# Side-chain chemistry at a nanobody interface with thioredoxin

The site considered here, on a thioredoxin from Erwiniaceae, mixes acidic side chains, hydrophobic patches and exposed backbone across helices, loops and a strand. A binder must cover the nonpolar surface while supplying partners for the polar groups it takes out of water.

Target sequence: MADFKTLFGYSVDYAEFVSQGSAEEIAALRRDQDKTQQADFLSPELEAQIAALKGRFTLLVAAEMWCPDCQRNLPAIRALTQRYPDAQLGILNRAQADAPFKDAFGVERVKIPFVAVLDEEFAPLGSFIERPQSVVTGGDEALQSYKRGERLAETVGEIVGIMRQNA

Starting nanobody (VHH): DVQLVESGGGLVQAGGSLRLSCAASGFPINSAMVYWGRQAPGKGREWVSGITRDEGNTYYADSVKGRFTISRDNAKNTLYLQMNNLKPEDTALYYCARLSPGRGSRLYWGQGTQVTVSS

Co-folded model of the target and the binder:
């Protein structure tokens, strides 16, 4: 889709996104990135699901380095695209995404990170917004475990779920 | 109860025209992006044309640009696709699709309507 394709052309890659942060913001992101690099980060079932994916996708993400939820989830999203390179990653700031994401996804506010999952022609297939569903619907213990970086594999699973439904 | 019901497909000779309709129920047609996709035999699903919720911005795949026109009627809760100058390669099952609004958006699509273009 031409509008999302144009937006992707303005996007930055993961390394450039990270470089935009302060030293403190980069350090915070790196702590969660380290967790995504552990051998047992994803379950064997989720690893198998990723390995079986077909098709080409774009993950167009609205994010800011000052946002703690972005610091947590962007490393998980990167870990997914490293495993499945046919899912390309592009990162926009919130201002760039605001109007087009509201218009396409029917939201009143672009809460970040906002992952627009797009097909090969940049048509939207679904979204992941801000935090895993278990955190959104859970209580304080779910939120605290998420803040410790203990639910990042769920972010990957939700995005893979969208891709599997549309492969 | 969310439903998308496509109609207006059929057999048409190359160069001809068809108008597809997609009647939506259970949600407002302008609540999020809606679009037409198609699937030819032995191929994956292909995006065709989309229309966004607020401004009614329209988008087209290169293969149909200039020949197809997407539109909607919010009062009738219906999406349309006017297809002109049809070609044999336009032969496919045509379906409308909707992104669910809000958090964890997922794509929902209808059963489809068959379009067959004879040479």
């Amino acid at each position: 889709m031409a509008d999302f394709k144009t937006l992707f052309g303005y996007s930055v890659d993961y390394a450039e996104f990270v470089s935009q942060g302060s030293a403190e913001e980069i350090a915070a992101l790196r702590r969660d990135q380290d967790k995504t690099q552990q051998a047992d980060f994803l379950s064997p079932e989720l690893e198998a699901q990723i390995a079986a994916l077909k098709g080409r996708f774009t993950l167009l993400v609205a994010a800011e380095m000052w946002c703690p939820d972005c610091q947590r989830n962007l490393p998980a999203i990167r870990a997914l695209t490293q495993r499945y390179p046919d899912a390309q990653l592009g990162i926009l700031n919130r201002a760039q995404a605001d109007a087009p994401f509201k218009d396409a996804f029917g939201v009143e506010r672009v809460k970040i990170p906002f992952v627009a999952v797009l097909d090969e022609e940049f048509a939207p297939l679904g979204s992941f917004i801000e935090r895993p569903q278990s955190v959104v619907t859970g209580g304080d213990e779910a939120l605290q475990s998420y803040k410790r970086g203990e639910r990042l594999a769920e972010t990957v699973g939700e995005i893979v779920g969208i891709m599997r439904q549309n492969a | 109860d969310v439903q998308l019901v496509e109609s207006g497909g059929g057999l048409v000779q190359a160069g001809g025209s068809l108008r597809l309709s997609c009647a939506a129920s259970g949600f407002p047609i302008n609540s999020a992006m809606v679009y037409w996709g198609r699937q030819a035999p032995g191929k994956g699903r292909e995006w065709v044309s989309g229309i966004t919720r607020d401004e009614g911005n329209t988008y087209y795949a290169d293969s149909v640009k200039g020949r197809f026109t997407i539109s909607r009627d919010n009062a009738k809760n219906t999406l349309y696709l006017q297809m002109n100058n049809l070609k044999p390669e336009d032969t496919a099952l045509y379906y409308c699709a909707r992104l669910s609004p809000g958090r964890g958006s997922r794509l929902y699509w209808g059963q489809g309507t068959q379009v067959t273009v004879s040479s």

Each candidate makes one or more swaps in the incumbent, the best design so far. Residues are numbered sequentially along each chain, without an antibody numbering scheme. All structures, and all gains, losses and ties, are computed rather than measured.

## 1. D54->G/R103->H

With D54->G/R103->H, the nanobody is predicted to bind the target more loosely. In CDR2, D54 hydrogen-bonds through its backbone to target D103 despite their like charges, whereas glycine keeps no steady contact. In CDR3, histidine retains the arginine's packing against target I129 and V136, but trades a hydrogen bond to the R131 backbone for one to Q133. Either swap could be responsible, and the starting design remains the incumbent.

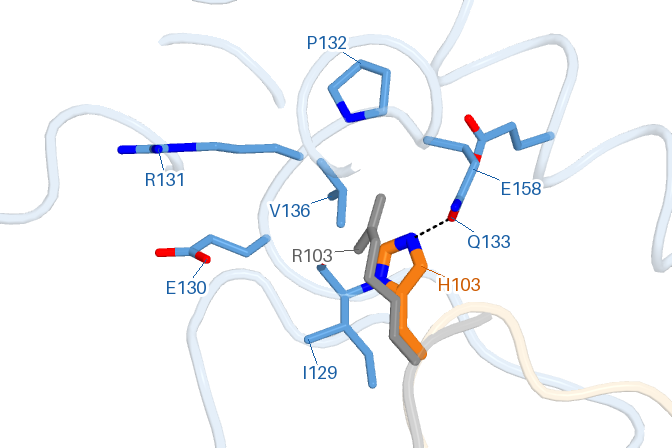
R103->H beside target I129, R131, Q133 and V136, with the old side chain gray, the new one orange and the target's residues blue. Here and below, any dashes link polar atoms that lie close in one sampled model; the description keeps to bonds found in a majority of the models.

## 2. M33->W

M33->W is expected to weaken the complex greatly. The CDR1 methionine lies against target M1, A104 and P124, and its backbone pairs with that of A104. The variant cannot be placed reliably on the target, perhaps because a rigid indole is too bulky for this space. Methionine stays.

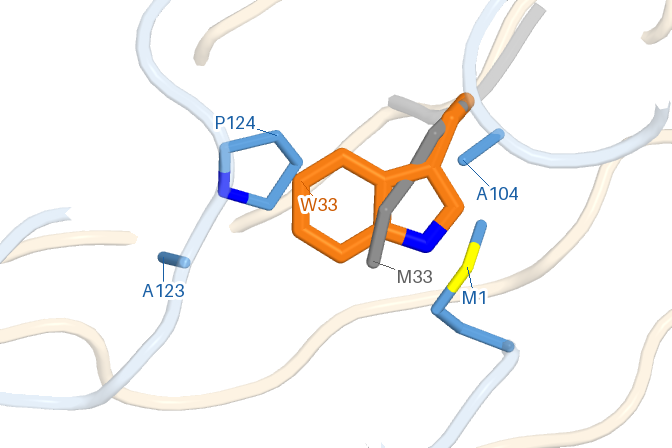
M33->W among target M1, A104, A123 and P124.

## 3. S31->H/R53->L

After S31->H/R53->L, the modelled interface is plausibly about as stable as before. S31 in CDR1 only grazes target G106, and histidine finds no lasting partner. In CDR2, leucine still rests on G106 but gives up the hydrogen bonds from R53 to target K102, D103 and V107. Those bonds may be worth little overall, or may be offset by a new one between binder S105 and target S127. Neither swap is kept.

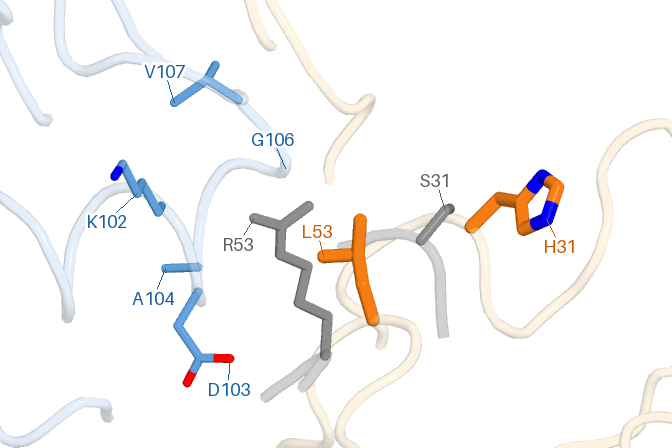
R53->L and S31->H near target K102, D103, G106 and V107.

## 4. R103->L/G104->D

Should R103->L/G104->D be adopted, the target is predicted to be held far more weakly. Binder R103 hydrogen-bonds to the backbone of target I129 and R131, which a leucine side chain cannot do. Aspartate adds bulk and charge where binder G104 brushes target S127. No dependable structure emerges to separate these possible causes, and the pair is dropped.

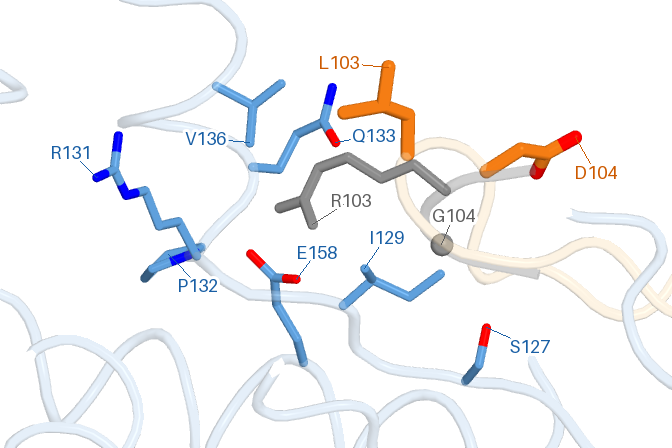
R103->L and G104->D with target S127, I129, R131 and V136.

## 5. T52->F/R106->T

The binder bearing T52->F/R106->T is computed to engage the target more tightly than the incumbent does. In CDR2, phenylalanine forfeits the threonine's hydrogen bond to target D103 but covers both D103 and A104. In CDR3, threonine loses the arginine's packing against target I162 and its hydrogen bond to Q165. The aromatic ring therefore seems the likelier source of the gain, although this pair cannot establish that. Both swaps are carried forward.

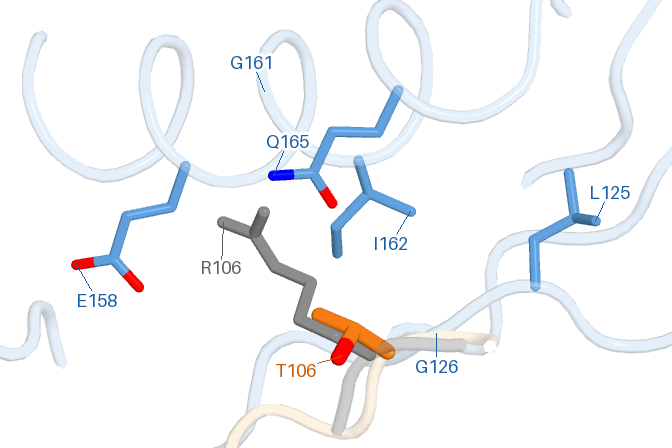
R106->T facing target L125, G126, I162 and Q165.

## 6. M33->I

With M33->I, the nanobody is predicted to bind more tightly. Isoleucine preserves the backbone pairing and packing with target A104 while releasing P124. Nearby, binder Y35 gains contact with target M1 and a hydrogen bond to the P124 backbone, and framework W47 bonds to target D119. A compact side chain may thus let its neighbours settle better. I33 joins the incumbent.

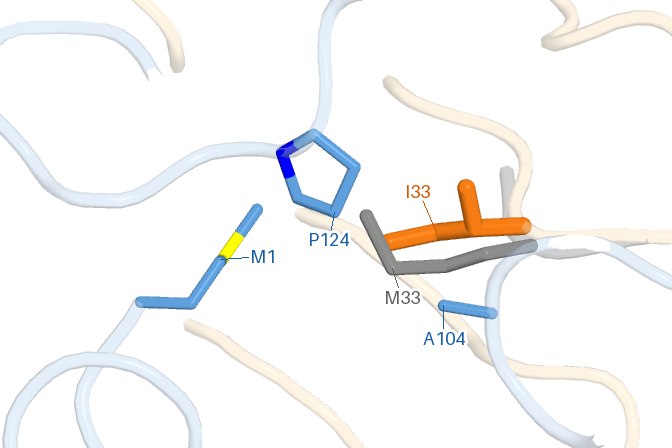
M33->I beside target M1, A104 and P124.

## 7. R53->V/Y59->F

R53->V/Y59->F is expected to weaken the complex substantially. In this incumbent's CDR2, R53 hydrogen-bonds to target K102, D103 and V107 and forms a salt bridge with E108, while Y59 touches target M1. The variant has no trustworthy bound arrangement. Since leucine at 53 is tolerated in candidate 3, the cause may be valine's branching or the missing tyrosine hydroxyl more than the loss of arginine. Both swaps are discarded.

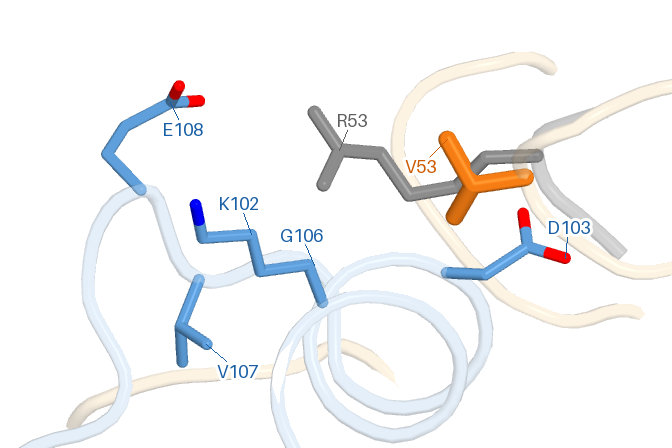
R53->V laid onto the earlier design's pose, near target K102, D103, V107 and E108.

## 8. A32->M

After A32->M, the modelled interface is plausibly much less stable. This CDR1 alanine sits at the edge of contact with target D103, A104, F105 and G106. A long methionine may crowd that stretch, though the variant's placement is too uncertain to show it. The incumbent stands.

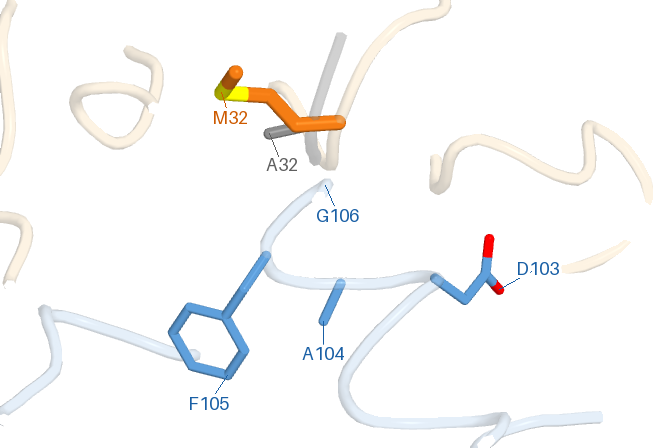
A32->M next to target D103, A104, F105 and G106.

## 9. N57->S

Should N57->S be adopted, the predicted hold on the target becomes far weaker. In CDR2, the asparagine bridges target D3 and D103 through hydrogen bonds. Serine is shorter and probably cannot span these aspartates, although no reliable complex is available to confirm this. N57 is retained.

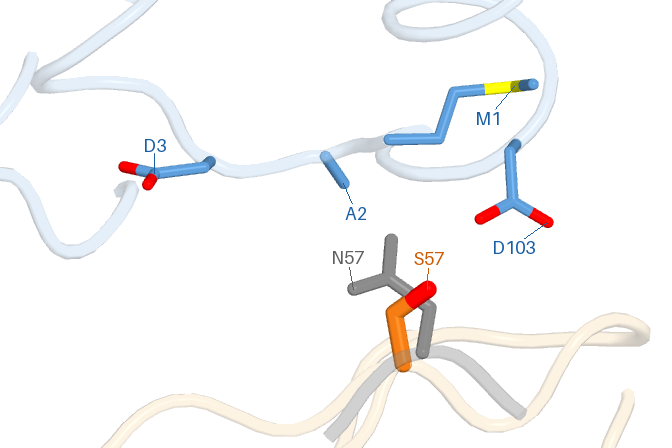
N57->S with target M1, A2, D3 and D103.

## 10. F52->T/S105->G

The binder bearing F52->T/S105->G is computed to engage the target far less tightly than the incumbent does. Binder F52 covers target F4, D103 and A104, while S105 in CDR3 bonds to target S127 through both backbone and side chain. Removing the ring and making the loop more flexible could each be costly, but the variant's position is unresolved. Neither swap advances.

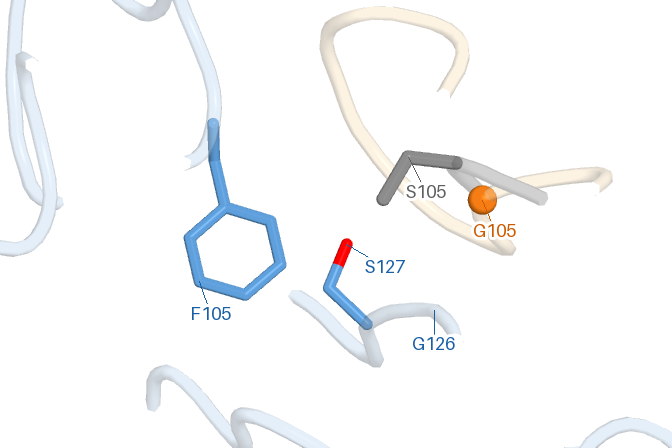
S105->G beside target F105, G126 and S127.

## 11. A32->T/T106->R

With A32->T/T106->R, the nanobody is predicted to bind more tightly. T32 packs against target F105, which alanine scarcely reaches. The restored R106 lies along target G161 and I162, where the shorter threonine only skims L125 and Q165. Binder P101 loses contact with target G106, but the added packing apparently outweighs this. The credit cannot be divided, and both swaps enter the incumbent.

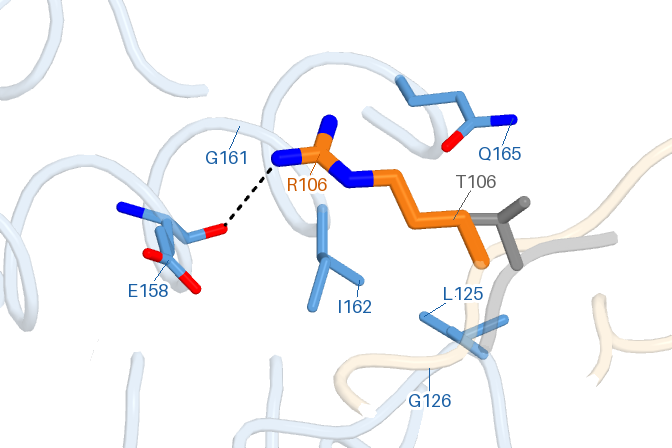
T106->R near target L125, G161, I162 and Q165.

## 12. F52->K

F52->K is expected to weaken the complex. Lysine still lies against target D103 and A104 and adds a salt bridge to D3, but abandons the ring's contacts with M1 and F4. Binder N57 also loses its hydrogen bond to target D3. An ion pair seems insufficient to repay these losses, and phenylalanine stays.

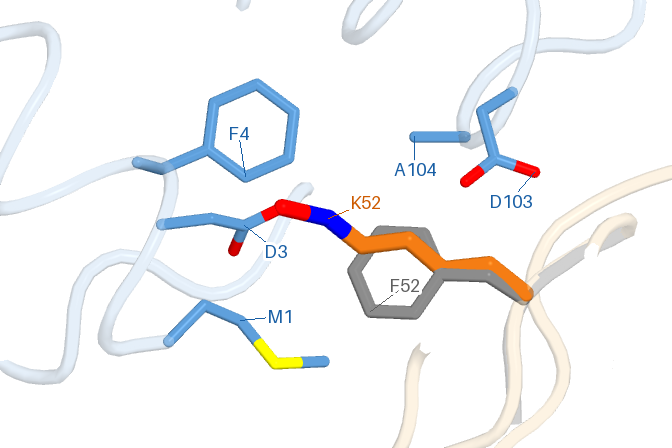
F52->K among target M1, D3, F4, D103 and A104.

## 13. F52->T

After F52->T, the modelled interface is plausibly far less stable. Threonine recovers its hydrogen bond to target D103 but no longer reaches M1, F4 or A104. Binder I33 and W47 pick up some packing, yet W47, R53 and N57 lose hydrogen bonds. Made alone, this swap isolates the value of the ring, which may both cover nonpolar surface and position its polar neighbours. The incumbent is unchanged.

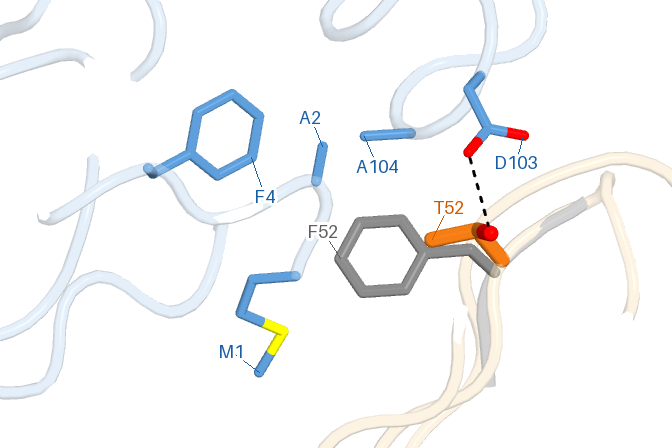
F52->T among target M1, F4, D103 and A104.

## 14. T32->I/F52->N

Should T32->I/F52->N be adopted, the target is predicted to be held much more weakly. Isoleucine enlarges the side chain facing target F105, and asparagine puts a small amide where the ring meets target M1 and F4. Losing the ring could suffice to explain the result, but without a credible structure the effect of isoleucine remains open. The pair is set aside.

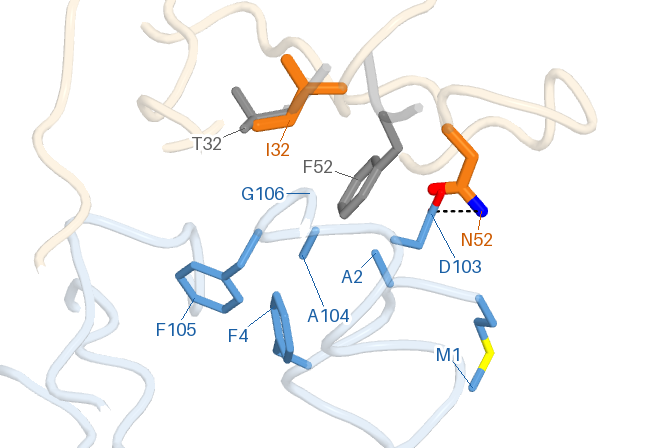
F52->N and T32->I with target M1, F4, D103, A104 and F105.

## 15. Y35->P/L99->I

The binder bearing Y35->P/L99->I is computed to engage the target far less tightly than the incumbent does. Binder Y35 contacts target M1, A123 and P124 and bonds to the P124 backbone, while L99 in CDR3 rests against target F105 and L125. Proline removes the phenol and may distort the binder's strand, and isoleucine reshapes a hydrophobic contact. No convincing complex distinguishes these effects, and neither swap is kept.

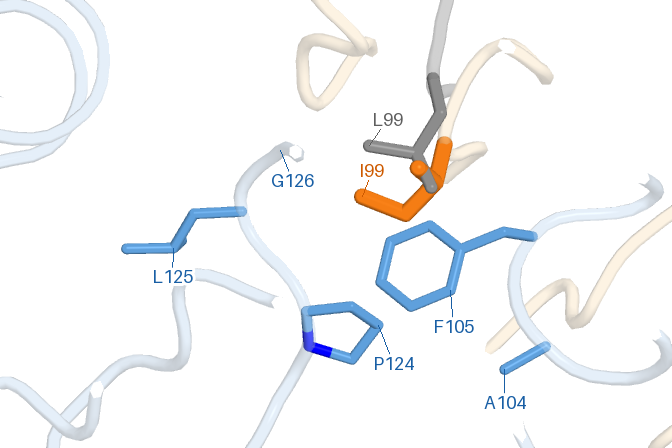
L99->I near target A104, F105, P124 and L125.

## The resulting design

Candidate 11 is the best of the series, with predicted binding far better than that of the start. Its net change is A32->T/M33->I/T52->F, since position 106 returns to arginine.

Final sequence: DVQLVESGGGLVQAGGSLRLSCAASGFPINSTIVYWGRQAPGKGREWVSGIFRDEGNTYYADSVKGRFTISRDNAKNTLYLQMNNLKPEDTALYYCARLSPGRGSRLYWGQGTQVTVSS

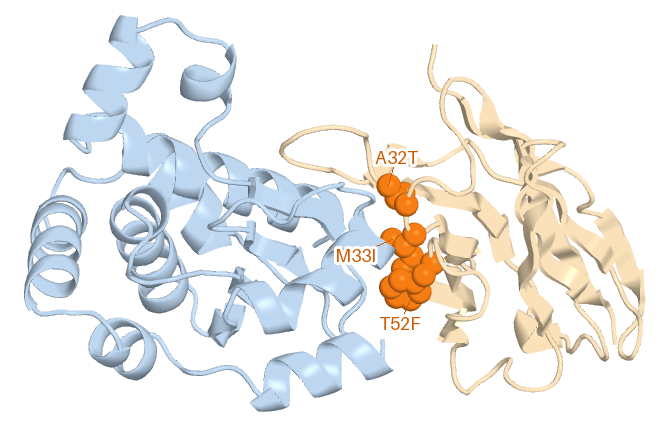
The whole final complex, with the target pale blue, the binder pale orange and the side chains that differ from the start as orange spheres.

## What this target asks of a binder

The predictions most clearly favor phenylalanine at binder position 52, spanning target M1, F4, D103 and A104, and asparagine at 57, bridging target D3 and D103. In CDR1 they favor a compact hydrophobic residue at 33, against target A104, and a small one such as threonine at 32, beside target F105.

Support for other positions comes from paired swaps and is less certain. It favors keeping binder Y35 at target P124, L99 against target F105 and L125, S105 bonded to target S127, and arginine at 103, which in the final model forms a salt bridge with target E130. Binder positions 53 and 106 appear to allow some variation.

The predictions argue against tryptophan at binder position 33, a long side chain at 32, a shortened one at 57, and exchanging the ring at 52 for a polar or charged group, even one that makes its own hydrogen bond or salt bridge.